Editing a nanobody against cytidylate kinase

The target is cytidylate kinase from Bacillota: MEKYVITISRQFASLGRSIAQKMSENLEIEFYDRDIVEQTAKRMKQPISIISKEEENLHSKFFRRKYPLGMGAENMQEEIFNVQTNIIRDFANKESCIIVGRCGNSILKGNARVLNIFVYAPYEARLKNCTEVLKMDPKVAKKMIKEVDKARENYRIRFSKDVENDFDGYDIMIDSSRFGVEKTAEILCDIVKSNFL

Starting nanobody, numbered sequentially along the chain: QVQLQESGGGLVQAGGSLRLSCAASGSDFRLYFITWYRQAPGKQREWVATMISRRLAIYASSVEGRFTLSRDNAKNTVYLQMNSLKPEDTAVYYCNLNFEEVDYWGQGTQVTVSS

Every structure and effect described here comes from computational prediction, not from measurement.

The first variant is S53→D/L56→E/I58→L/Y59→R, all in CDR2. S53 hydrogen-bonds to target E30, L56 lies against target F63 and F91, I58 touches target T40, S49 and I50, and Y59 pairs its backbone with target S49. The set is predicted to weaken binding sharply and yields no reliable pose. Placing carboxylates near an acid and an aromatic patch is a plausible cause.

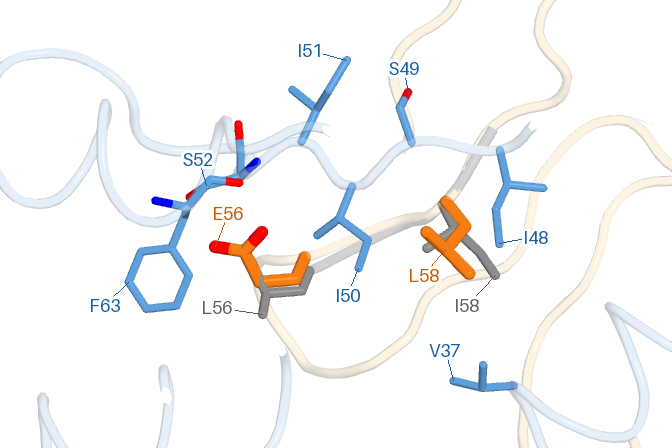
I58→L and L56→E overlaid on the earlier pose near target I50, S52 and F63, with old side chains gray, new ones orange and target residues blue. The close-ups each come from a single predicted structure, whose polar contacts are dashed; a bond that most other predictions lack is treated as absent in the text.

L56→Y/I58→A revisits the leucine beside target F91 and the isoleucine beside target I50. This is computed to be favorable and becomes the incumbent. Y56 spreads across target Y32, I50, S52 and F91, while A58 only grazes the target's strand. The broad ring probably suits this partly aromatic surface, although the smaller neighbor may contribute.

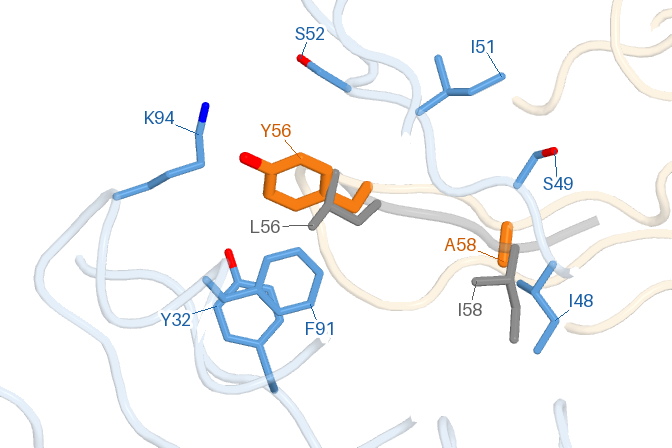
L56→Y and I58→A with target Y32, I48, S52 and F91.

Next is Y32→W/R54→I/R55→T/Y104→L. In CDR1, Y32 touches target Q21 and F31. R54 and R55 form salt bridges with target E30 and E95 respectively, and Y104 in CDR3 brushes target L134. The variant is expected to be a weaker binder. W32 keeps target F31 and L104 has no lasting partner. I54 and T55 still hydrogen-bond to target E30, but the salt bridges are gone, which likely matters on this acidic patch.

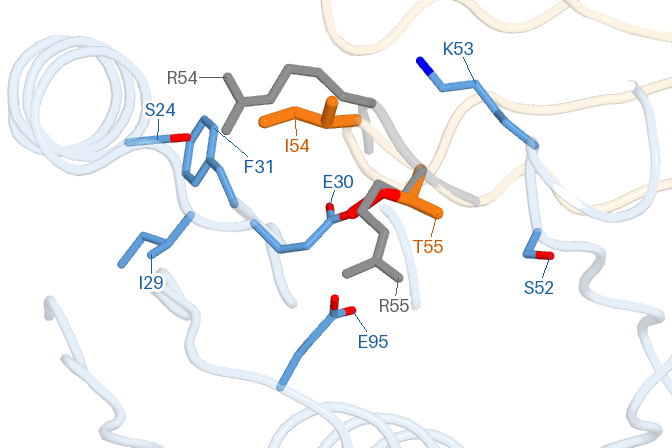
R54→I and R55→T with target E30, K53 and E95.

R55→G/Y56→R/F99→D/E100→A spans CDR2 and CDR3. R55 pairs with target E95, Y56 covers target Y32 and F91, F99 rests on target L134, and E100 hydrogen-bonds to target S18 and the backbone of target R17 and S18. Binding is predicted to weaken greatly, with no dependable pose. Stripping polar anchors while putting charges on hydrophobic surfaces offers several possible explanations.

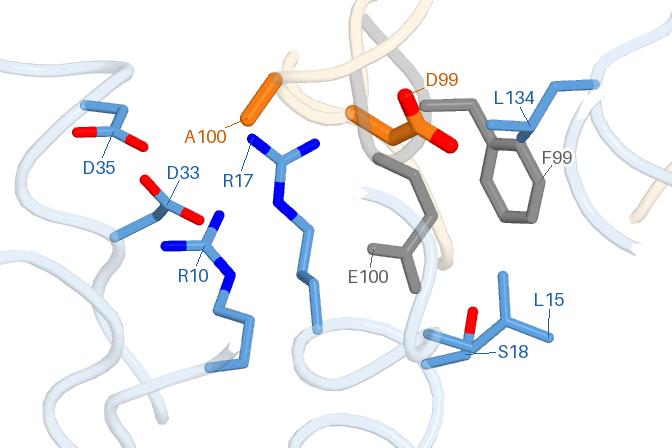
E100→A and F99→D overlaid on the earlier pose near target R17, S18 and L134.

In R30→G/A57→S, the original R30 touches target Q21 and forms a salt bridge with target E25, while A57 pairs its backbone with target I51. The pair is predicted to strengthen binding and is carried forward. Neither new residue holds a steady contact, though binder V102 now meets target F12. The contacts do not readily explain the gain.

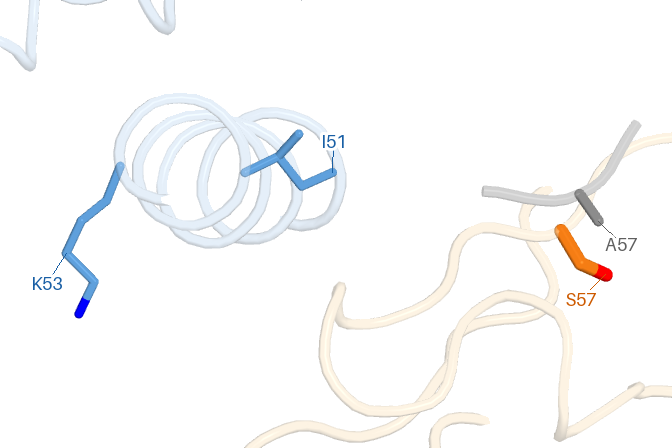
A57→S beside target I51 and K53.

Y32→H/F33→T/R55→N/Y104→H replaces Y32 at target Q21, F33 among target R17, F31, D33 and I36, R55 at target E30 and E95, and Y104, which hydrogen-bonds to the backbone of target L134. The combination is computed to be strongly unfavorable. T33 hydrogen-bonds to target R17 but no longer reaches target F31 or D33. N55 loses the salt bridge, and both histidines make only glancing contact. Lost aromatic coverage and charge pairing may both contribute.

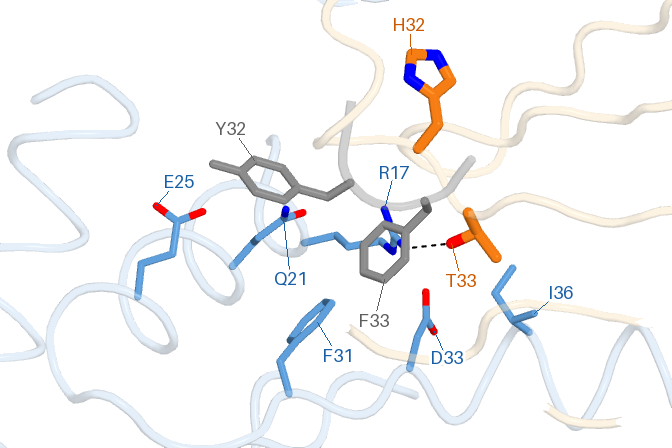
F33→T and Y32→H with target R17, Q21, F31 and I36.

I52→L/F99→H alters the CDR2 isoleucine touching target T40 and the phenylalanine on target L134. A much weaker binder is expected. L52 sits loosely near target I36, T40 and F91, and H99 trades its nonpolar contact for a hydrogen bond to target S18. Leucine branches farther from the backbone than isoleucine and may fit poorly, but this pair alone cannot separate the edits.

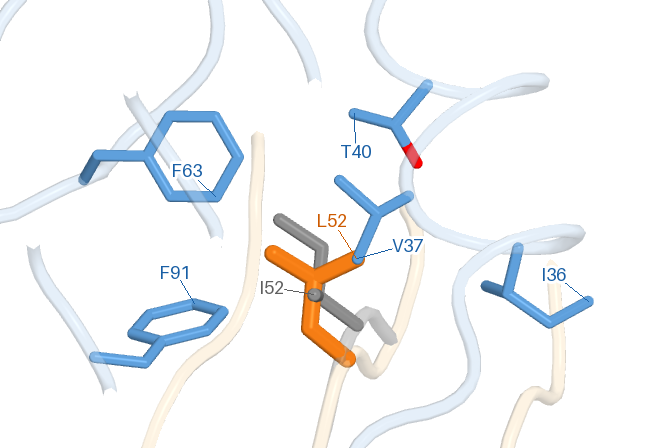
I52→L among target I36, V37, T40 and F91.

With Y32→N/F33→Y/Y56→I/A58→Y, the outgoing residues are Y32 at target Q21, F33 by target F31 and I36, Y56 on target Y32 and F91, and A58, lightly touching target T40 and M44. Predicted binding weakens severely, and no convincing pose emerges. Removing the ring at 56 while adding bulk at 33 and 58 could spoil the fit.

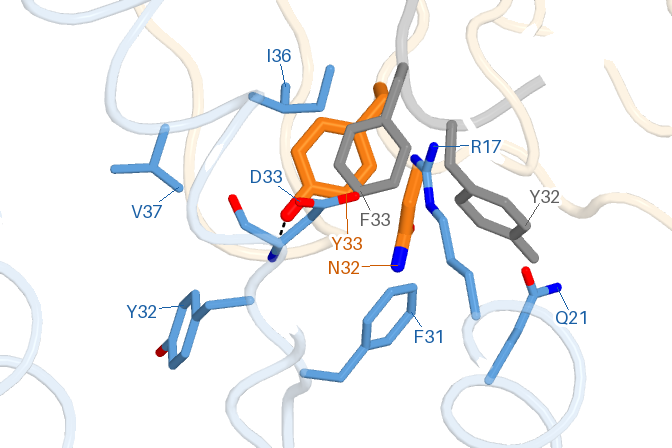
F33→Y and Y32→N with target R17, Q21, F31 and D33.

S57→A/F99→H changes a serine with no steady partner and, again, the ring on target L134. Predicted binding is essentially unchanged, so the incumbent stays. A57 regains its backbone bond to target I51, while H99 only skims target R17, S18 and L134. Unless alanine is masking a cost, histidine is tolerated here, which points to I52→L in the earlier pair.

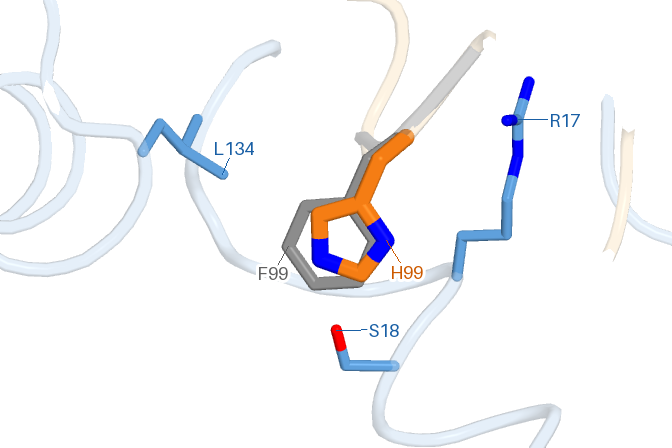
F99→H near target R17, S18 and L134.

F33→Y/N98→H involves two residues that touch target R17 and I36, with N98 in CDR3 hydrogen-bonding to that arginine through both side chain and backbone. This is computed to be highly unfavorable. Y33 loses target R17, and H98 retains the backbone bond but not the side-chain one. The region around the arginine seems to need a precise fit.

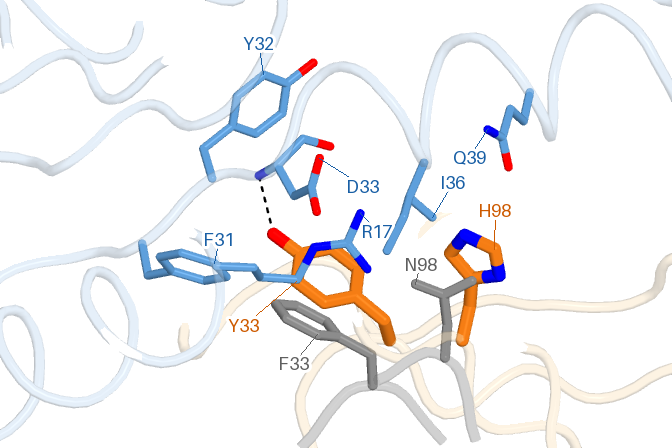
F33→Y and N98→H with target R17, D33 and I36.

Then comes Y32→L/I34→V/S57→A/E101→D. Y32 touches target Q21, while I34 and S57 have no steady partners. E101 in CDR3 contacts target F12 and forms a salt bridge with target R10, close to the like charge of target D35. The variant is expected to be a stronger binder and takes over as incumbent. L32 settles against target F31, V34 stays clear of the target, and A57 pairs with target I51. D101 bridges both target R10 and R17, despite nearby target D33 and D35. The shorter acid may place its charge better, though no variant isolates it.

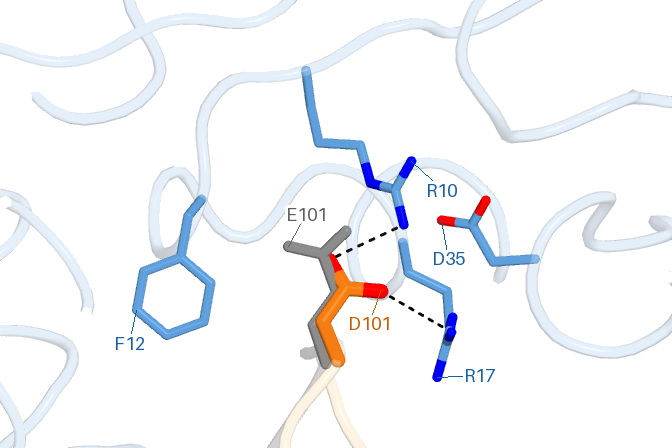
E101→D with target R10, F12, R17 and D35.

S53→T/R54→S/A57→I/F99→Y follows. S53 lies against target E30 and Y32, and R54 bonds to target S24, the backbone of target I29 and the charge of target E30. A57 pairs with target I51, and F99 touches target L134. These edits are predicted to weaken binding. I57 and Y99 preserve the old contacts, but T53 slips off target E30, and S54 hydrogen-bonds to that acid without reaching target S24 or I29. The missing arginine network is a likely cost.

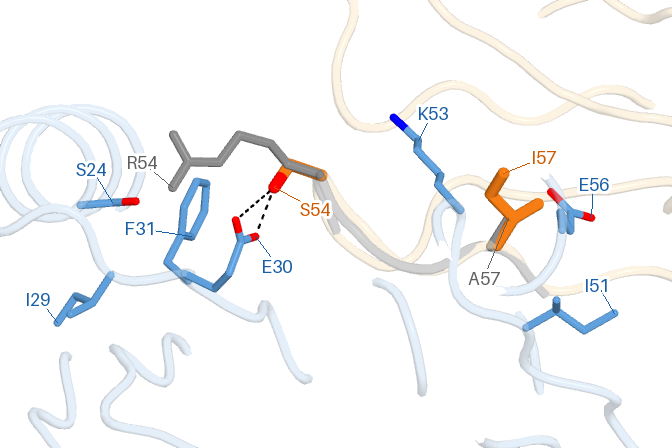
R54→S and A57→I with target S24, E30, I51 and K53.

For A58→V/F99→S, the starting points are an alanine grazing target T40 and I48 to I50, and the phenylalanine on target L134. The computed effect is unfavorable. V58 makes firmer contact with target T40, M44 and I48, whereas S99 hardly reaches target L134, and binder S61 loses its bond to target Q46. Either crowding at 58 or the missing ring at 99 could be responsible.

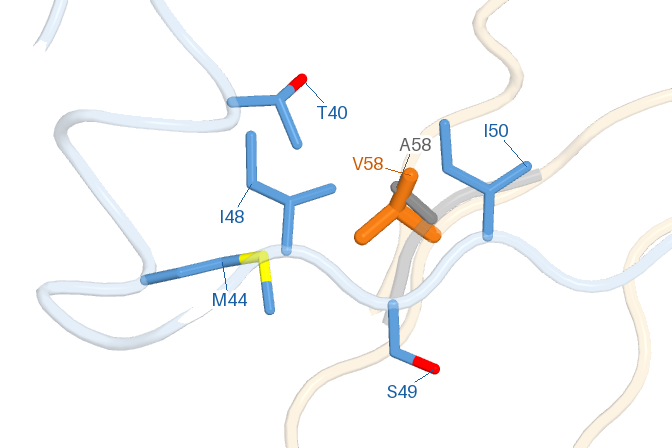
A58→V with target T40, M44 and I48.

S53→G/F99→L removes the serine side chain from target E30 and Y32 and swaps the ring at target L134. The expected result is a far weaker binder. L99 keeps its contact, but G53 has little left, binder R54 loses its salt bridge to target E30, and binder L32 leaves target F31. Glycine may loosen CDR2 and so disturb its neighbors.

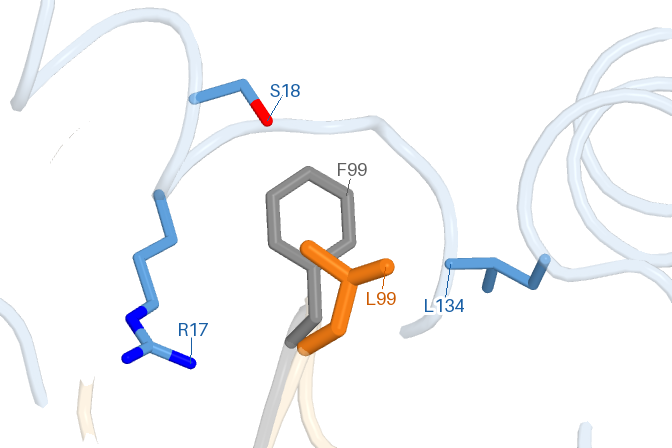
F99→L near target R17, S18 and L134.

I52→Y/R54→K changes the isoleucine, now against target I50, and the arginine bonded to target S24, I29 and E30. It is predicted to weaken binding substantially. The pose shifts: Y52 meets target I36, K54 only brushes target E25, and framework Y37 leaves target R43. Tyrosine may be too bulky, and lysine keeps arginine's charge without its broad hydrogen-bonding group.

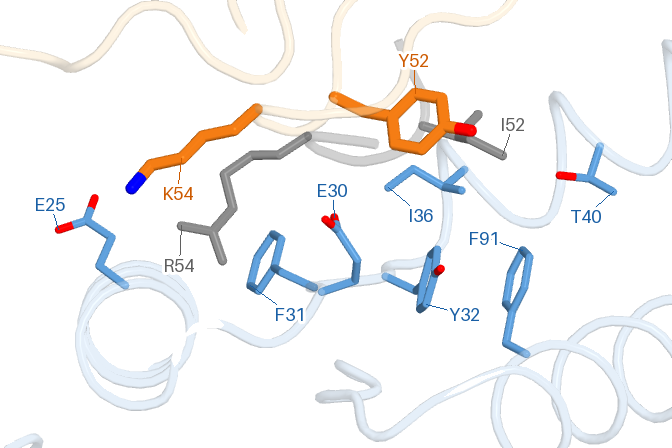
R54→K and I52→Y with target E25, E30 and I36.

E100→G/Y104→R replaces the glutamate bonded to target R17 and S18 and the tyrosine bonded to the backbone of target L134. The pair is computed to be very unfavorable, leaving no trustworthy pose. E100 sits at the start of a target helix, where exposed backbone NH groups suit a carboxylate. Both variants that remove it lose the pose, suggesting an anchor, although each carries other edits.

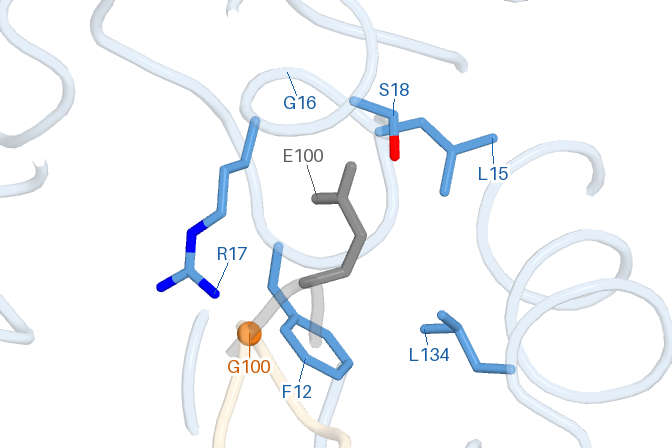
E100→G overlaid on the earlier pose near target L15, G16, R17 and S18.

The best design overall carries R30→G/Y32→L/I34→V/L56→Y/I58→A/E101→D, with position 57 back to alanine. It has a confidently modelled interface and is expected to be a much stronger binder than the start.

Final sequence: QVQLQESGGGLVQAGGSLRLSCAASGSDFGLLFVTWYRQAPGKQREWVATMISRRYAAYASSVEGRFTLSRDNAKNTVYLQMNSLKPEDTAVYYCNLNFEDVDYWGQGTQVTVSS

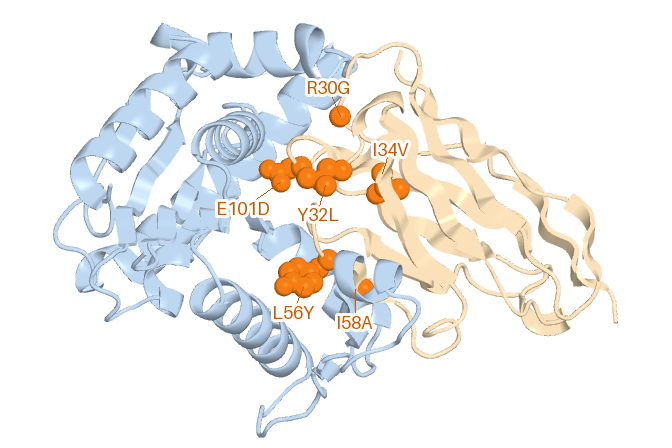
The whole final complex, with the target pale blue, the binder pale orange and side chains that differ from the start as orange spheres.

For this target, the predictions favor a binder with acids in CDR3: E100 at the target's R17/S18 helix start, and D101 between target R10 and R17. Binder F33 and N98 fit beside target R17 and I36. In CDR2 they favor arginines at 54 and 55 facing target E30 and E95, I52, S53, tyrosine at 56 over target Y32 and F91, and a small residue at 58. Backbone pairing from binder 57 and 59 to the target's S49 to I51 strand, and framework Y37 and W47 against the helix bearing target R43, complete the main contacts. Position 99 seems to accept histidine as well as phenylalanine.

The predictions argue against removing E100, R54 or R55, reshaping 33, 52 or 53, and putting a charge at 56. Because every variant combines edits, these preferences are inferences about individual positions.